# Minibinder recognition of 6-carboxy-5,6,7,8-tetrahydropterin synthase

The target was bacterial 6-carboxy-5,6,7,8-tetrahydropterin synthase.

Target sequence: MYKLSALQNFSSAHYLNDYNGDCARLHGHNWKVLVEVSAAKLDASGMAVDFKDLNEIAWKVIGKFDHQVINEIEPFKTINPTAENLARYFYEEIKNYLPDNVKMGKIGLWETEKYLVEYCEL

Starting binder sequence: GEIEEVIELLRRVLVYLENGEPIPEELAEELAKYENSIGRFALLLVRQLRREQAEDEEADLSPEEREERRRERVKHLKDFIDFAEDDLARNQ

The predicted pose of the binder on its target:
């Protein structure tokens, strides 16, 4: 079993609504994303996945939010864009683009340099 | 460049918040001239801060409540300026 990870960065703004529907203040973050995948087998070149391909797949999902207000992009027009919800969204969407021989592992998401949210399936 | 100009305008907004004074509309109008993403974020935040100040004037707040809200806004804008400066540094 091989585990492969790629790091992505994006910058964005977001706000979180409270229970009353009031718009909280807009926050800007320079996010860091860890995308971890796994594979049991190597190809003929001895690679589990080409890291260029992994980066392209990851950015196809993550890059939609770069330099955007996250709340203006589905599904975050209706779902609060918390670090937890973003990590889950990135996980689920990236999983859909992985080739058959590559399994989704986890997403790590840093909203700030100090705090990490990880999302994976059991 | 233009992001540096946006940050300078935000530092001017910060002076008004630190002094407990209403943010002038003309600072928001200046921010609106920028088409870059940081400028757009800055405009949205400044409009939120101006709306909050207007709401405070209509509320029956104690002096302590007014000071607490002022400090929170100052901290928030400082954090946003830090974000904008970090973004600028990454995209040099």
């Amino acid at each position: 079993m091989y585990k492969l990870s790629a790091l992505q960065n994006f910058s964005s703004a977001h706000y979180l609504n409270d229970y009353n529907g009031d718009c909280a203040r807009l926050h800007g973050h320079n996010w860091k994303v860890l995308v971890e995948v796994s594979a049991a087998k190597l190809d003929a070149s001895g690679m589990a996945v080409d890291f260029k391909d992994l980066n392209e797949i990851a950015w196809k999902v993550i890059g939609k939010f770069d330099h955007q207000v996250i709340n203006e992009i589905e599904p975050f027009k209706t779902i609060n864009p918390t670090a937890e919800n973003l990590a889950r969204y990135f996980y689920e969407e990236i999983k859909n683009y992985l080739p058959d021989n590559v399994k989704m592992g986890k997403i790590g998401l840093w909203e700030t340099e100090k705090y990490l949210v990880e999302y994976c399936e059991l | 460049g233009e992001i540096e100009e946006v940050i300078e305008l935000l530092r001017r907004v910060l002076v008004y918040l630190e002094n407990g004074e209403p943010i002038p509309e003309e600072l928001a109008e200046e921010l609106a001239k920028y088409e870059n993403s940081i400028g757009r974020f800055a405009l949205l935040l400044v409009r939120q801060l101006r709306r909050e100040q207007a709401e405070d004037e209509e509320a029956d707040l104690s002096p302590e409540e007014r000071e607490e809200r002022r400090r929170e806004r100052v901290k928030h804008l400082k954090d946003f300026i830090d974000f904008a400066e970090d973004d600028l540094a990454r995209n040099q």

All structures and binding effects described here were predicted by computation, not measured experimentally.

## Helix 4 and the target's strands

In trial 1, His76Trp/Phe80Gln/Phe83Tyr was predicted to be strongly deleterious. All three positions lay on binder helix 4. His76 had rested against target Arg25 and His27 and hydrogen-bonded to the Leu26 backbone, Phe80 had touched Leu26, and Phe83 had covered the target strand from Gly28 to Asn30. Crowding at 76 or lost hydrophobic surface at 80 may have contributed, but the variant had no reliable pose to examine. The starting design remained the baseline.

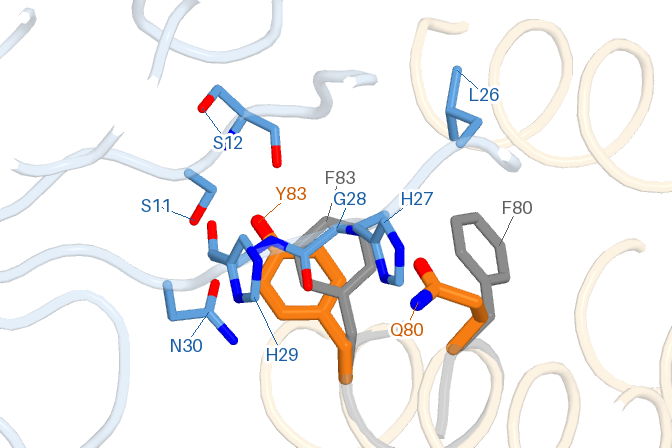
Phe83Tyr and Phe80Gln are laid onto the earlier pose near target Leu26 and Gly28 to Asn30, with old side chains gray, new ones orange and target residues blue. Here and below, any dashes link polar atoms that lie close in one sampled model; the text goes by what most predictions agree on, which may be fewer bonds.

Trial 2, Ser37Gly/Glu55Arg/Phe83Trp, was expected to enhance affinity and became the baseline. Trp83 kept the packing on target Gly28 and His29 and hydrogen-bonded to Asn30, something an indole NH can do and a phenyl ring cannot. Gly37, on helix 3, replaced serine's contacts with target His67 by a backbone-to-backbone hydrogen bond. Position 55 made no lasting contact before or after. Binder Arg90 also gained a bond to target Asn30, while binder Asp87 lost one to Ser11. Tryptophan was a plausible contributor, though not tested alone.

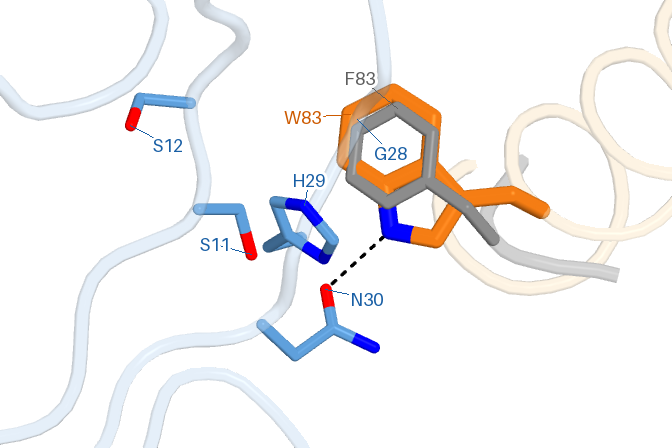
Phe83Trp is shown beside target Gly28, His29 and Asn30.

A large reduction in affinity was expected from Arg40Thr/Glu72Arg/Arg90Asp in trial 3, and it was discarded. Binder Arg40 had formed a salt bridge with target Glu72, and Arg90 had hydrogen-bonded to target Ser11 and Asn30. The binder's own Glu72 had grazed target Arg25. No dependable pose emerged, but the shorter replacements at 40 and 90 probably could not reach their partners, and arginine at 72 may have repelled Arg25.

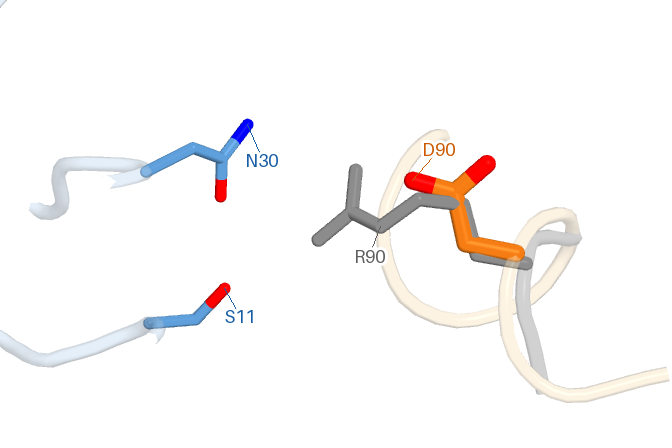
Arg90Asp is overlaid on the earlier pose near target Ser11 and Asn30.

## Helix 3 and the target's loops

Asn36Leu/Gly37Asn/Asp86Asn, in trial 4, was predicted to be highly deleterious and was not kept. Asn37 packed on target His67 and still bonded to its backbone, while positions 36 and 86 lost their faint contacts. Elsewhere, binder Phe41 left target Ser12, Phe80 left Leu26, and Asp87 traded its hydrogen bond to His67 for one to Asn30. The larger residue at 37 may have disturbed the fit, although these contacts did not clearly explain so large a penalty.

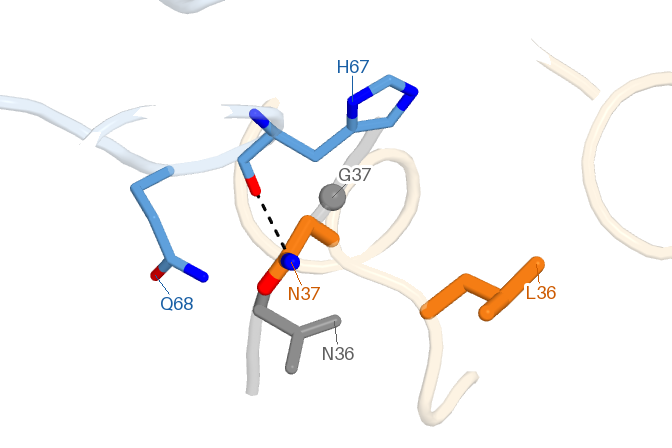
Gly37Asn and Asn36Leu appear with target His67 and Gln68.

In trial 5, Phe41Tyr/Leu44His/Glu52Ala was expected to reduce affinity sharply, leaving the baseline unchanged. Binder Phe41 had nestled among target Ser12, Ala13, His67, Gln68 and Val69, with Leu44 against Leu26 and Val69. The edits put polar groups into this patch, where shedding water could be costly, and removed the salt bridge from binder Glu52 to target Arg25. The model could not place the variant with confidence.

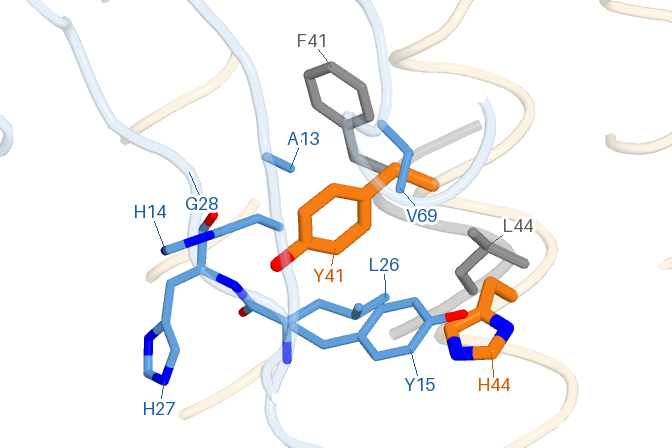
Phe41Tyr and Leu44His are shown among target Ala13, Tyr15, Leu26 and Val69.

Trial 6 introduced Asn36Asp/Gln48Leu/Leu49Ile, which was predicted to be strongly deleterious and was dropped. Binder Gln48 had hydrogen-bonded to the backbone of target Ala24 and Leu26 while lying against Arg25. A leucine side chain cannot make such bonds. Since positions 36 and 49 had only brushed the target, losing the amide was the likeliest cause, though the binding geometry was uncertain.

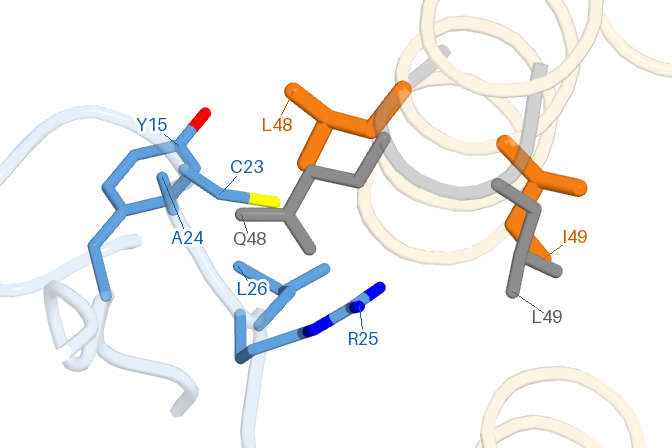
Gln48Leu and Leu49Ile are drawn beside target Ala24, Arg25 and Leu26.

For Arg40Ile/Leu44Ile/Arg73Lys in trial 7, the expected reduction in affinity was large, and the baseline stood. Isoleucine at 40 removed the charge that had paired with target Glu72. At 44 it changed the shape of the side chain that had met target Leu26 and Val69, while lysine at 73 preserved a positive charge that had sat near target Arg25. Without a trustworthy pose, these effects could not be separated.

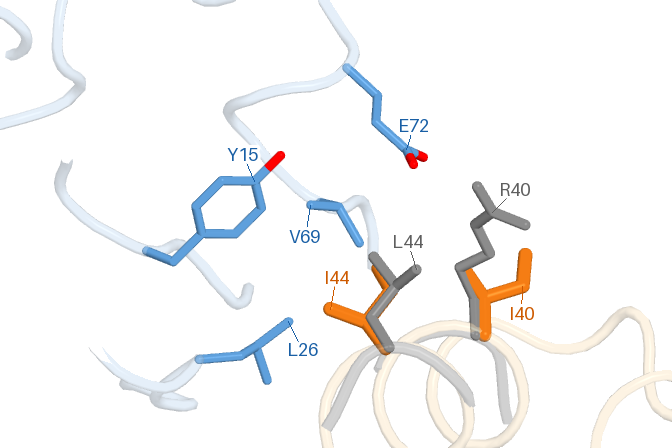
Leu44Ile and Arg40Ile are superimposed on the earlier pose near target Leu26, Val69 and Glu72.

Trial 8, Gln48Trp/His76Gln/Trp83Ser, was predicted to be severely deleterious and was set aside. It replaced both binder residues that had hydrogen-bonded to the target's Leu26 backbone and stripped away the ring covering Gly28 and His29. No convincing pose was found. Tryptophan may have been too bulky at 48, and serine too small at 83.

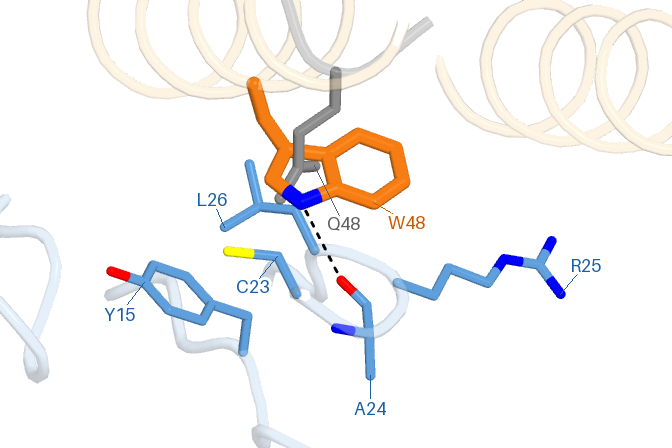
Gln48Trp is shown against the target loop from Cys23 to Leu26.

## The periphery and the approach to Arg25

Glu67Asp, in trial 9, was predicted to be neutral and was not adopted. Neither side chain at this position on binder helix 4 made a persistent contact with the target, so shortening it while keeping its charge presumably mattered little.

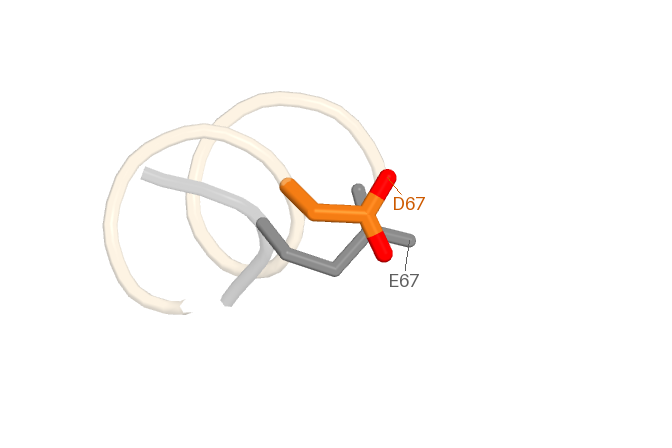
Glu67Asp is shown with no target residue close enough to draw.

In trial 10, Glu52Ile alone was expected to reduce affinity greatly, and it was rejected. Binder Glu52 had packed against target Arg25 and formed a salt bridge with it, whereas isoleucine touched Cys23 instead. Binder Leu44 lost contact with target Val69, and His76 with His27. Although binder Glu72 took up a salt bridge to Arg25, it apparently did not compensate. This single edit suggested that the site favored an acid presented from position 52.

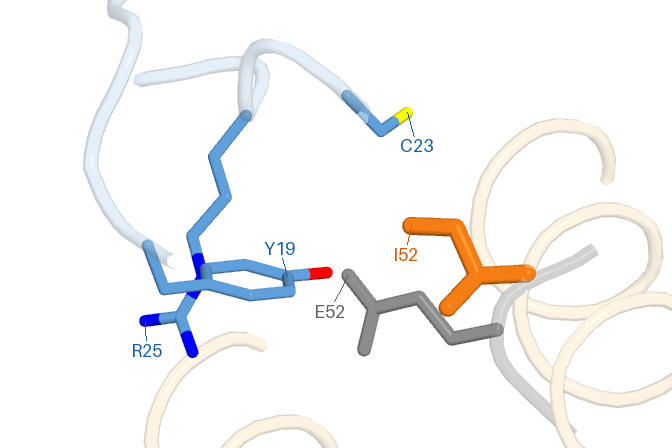
Glu52Ile appears near target Tyr19, Cys23 and Arg25.

The edits of trial 11, Gly37Gln/Arg40Phe/His76Trp, were predicted to be highly deleterious and were not retained. They added bulk where the binder backbone had met target His67, removed the charge facing target Glu72, and enlarged the ring beside target Arg25 and His27. Crowding and lost charge pairing were both plausible, but the pose was too uncertain to confirm either.

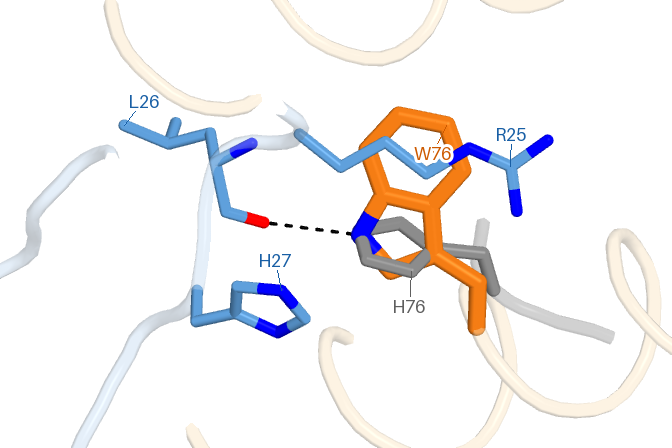
His76Trp is drawn with target Arg25, Leu26 and His27.

## The nonpolar patch under helix 3

In trial 12, Phe41Met alone was predicted to be beneficial, and the variant became the baseline. Methionine touched the same target residues as phenylalanine: Ser12, Ala13, His67, Gln68 and Val69. Binder Trp83 gained packing on target Ser11 and Ser12. The flexible thioether side chain may have filled the site more comfortably than a rigid ring, letting helix 4 settle against the target.

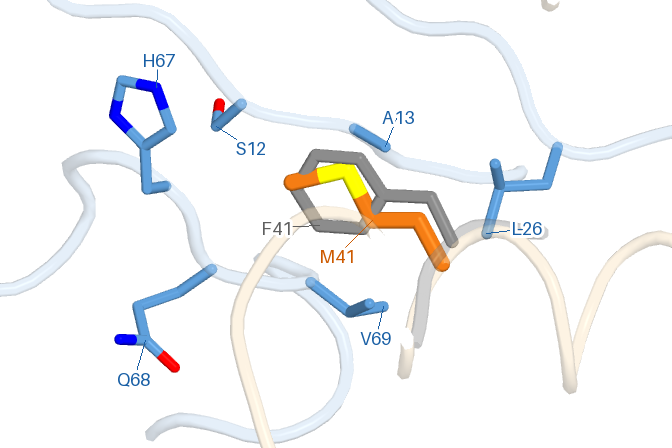
Phe41Met is shown among target Ser12, Ala13, His67, Gln68 and Val69.

Enhanced affinity was expected for Glu35Asp/Leu44Val/Glu72Ser in trial 13, and all three edits entered the baseline. Val44 kept contact with target Leu26 and exchanged Val69 for Tyr15. Binder Ser72 hydrogen-bonded to target Arg25 through both backbone and side chain, where glutamate had scarcely reached it. Loop position 35 remained out of steady contact. Binder Leu45 gained packing on target Leu26, and Arg40 on target Glu72, while Gly37 lost its backbone bond. The smaller residues at 44 and 72 may have allowed a closer fit, but neither was tested alone.

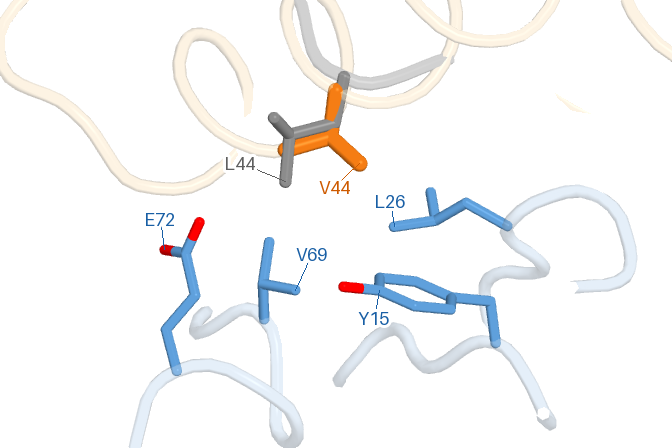
Leu44Val is shown with target Tyr15, Leu26 and Val69.

Trial 14, Met41Ala/Leu45Phe/Arg73Gly, was predicted to be strongly deleterious and was discarded. The binder shifted, and Ala41 touched only target Leu26 and Val69, giving up most of methionine's partners. Phe45 still met target Leu26, but binder Val44 no longer did, and Gln48 lost its hold on Ala24 and Arg25. Glycine at 73 removed a like charge near target Arg25, though it may also have loosened helix 4. An underfilled site at 41 was a likely contributor.

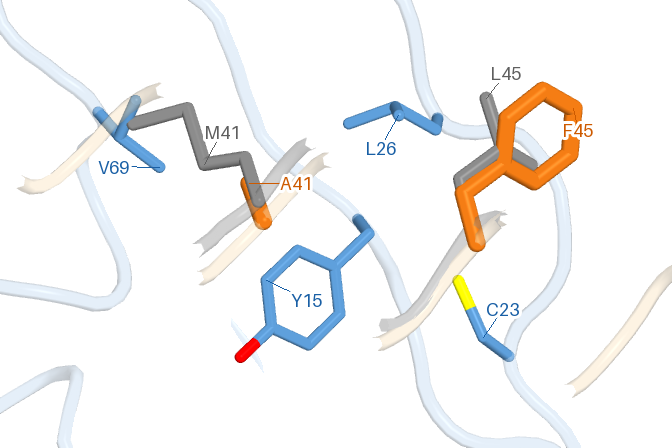
Met41Ala and Leu45Phe are shown near target Tyr15, Leu26 and Val69, with the old binder laid onto the new pose.

## The polar flanks

In trial 15, His76Arg/Trp83Phe/Asp87Glu was expected to reduce affinity substantially and was not carried forward. Arg76 brought positive charge beside target Arg25 and lost histidine's contacts with His27 and the Leu26 backbone. The salt bridge from binder Glu52 to Arg25 also disappeared. Phe83 lacked tryptophan's hydrogen bond to target Asn30. Glu87 kept a bond to target His67 and added one to Ser11, which apparently could not offset these losses.

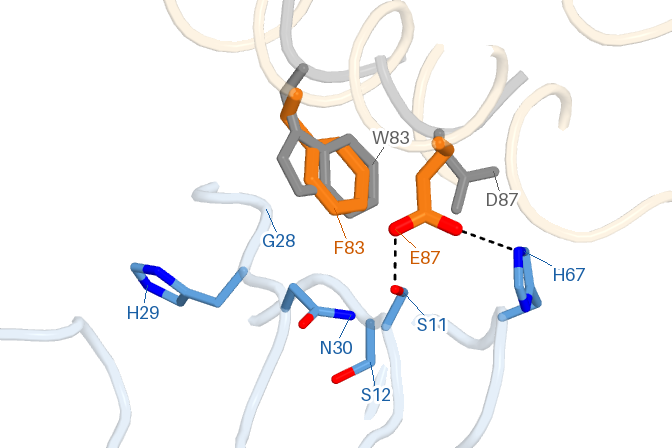
Trp83Phe and Asp87Glu are drawn with target Ser11, Gly28, His29, Asn30 and His67.

A large deleterious effect was predicted for Arg40Tyr/Val44Gln/Glu52Tyr in trial 16, so the baseline held. Tyr40 packed on target Val69 and Glu72 but offered the latter a neutral hydrogen bond in place of a salt bridge. Gln44 lost target Tyr15 and only skimmed Leu26, and Tyr52 left Arg25 for a faint contact with Cys23. Lost charge pairing and poorer nonpolar packing probably outweighed the new contacts.

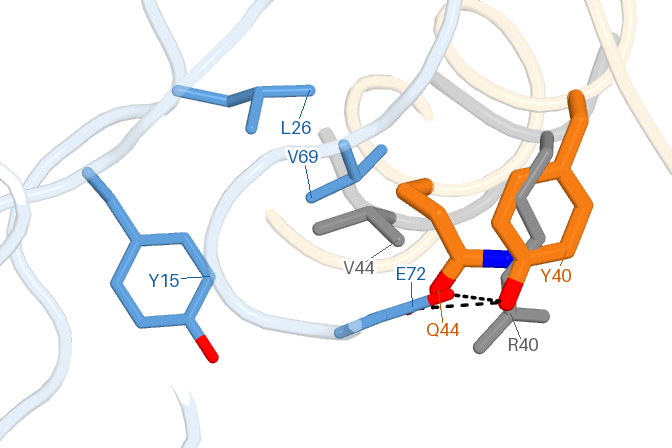
Arg40Tyr and Val44Gln appear beside target Tyr15, Leu26, Val69 and Glu72.

## What the target favored

The best design came from trial 13 and carried Glu35Asp/Ser37Gly/Phe41Met/Leu44Val/Glu55Arg/Glu72Ser/Phe83Trp. It was expected to enhance affinity greatly over the start, and its interface was modelled with confidence.

Final binder sequence: GEIEEVIELLRRVLVYLENGEPIPEELAEELAKYDNGIGRMALVLVRQLRREQARDEEADLSPEEREERRRSRVKHLKDFIDWAEDDLARNQ

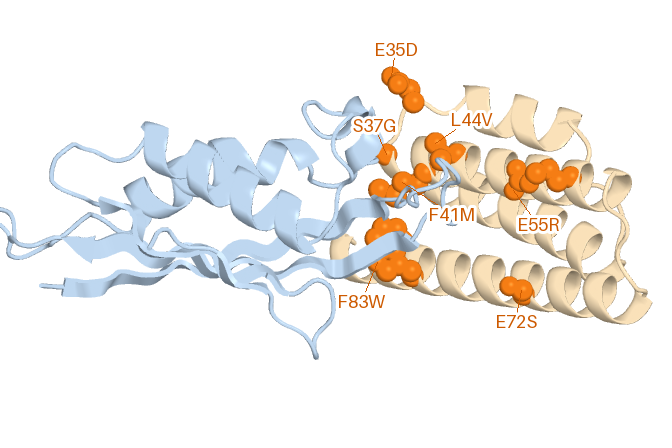
The whole final complex is shown with the target pale blue, the binder pale orange and the side chains that differ from the start as orange spheres.

The predictions favored a nonpolar center: flexible Met41 in the site spanning target Ser12, Ala13 and His67 to Val69, with binder Val44, Leu45 and Phe80 around target Leu26. Binder Trp83 supplied a broad ring and a hydrogen-bond donor for the target's strands.

Around this center, they favored complementary charges, with binder Glu52 facing target Arg25 and binder Arg40 facing target Glu72. Binder Gln48 and His76 hydrogen-bonded to the backbone of the target's Ala24 to Leu26 loop, and small, polar Ser72 engaged Arg25. Binder Asp87 bonded to target His67, and Arg90 to Ser11 and Asn30.

The predictions disfavored losing either salt bridge, adding positive charge near target Arg25, or replacing binder Gln48 or His76. They also disfavored polar residues at binder position 44, alanine or tyrosine at 41, and amide side chains at 37. Single edits supported only the preferences for Met41 and Glu52; the others were inferred from contacts and combined edits.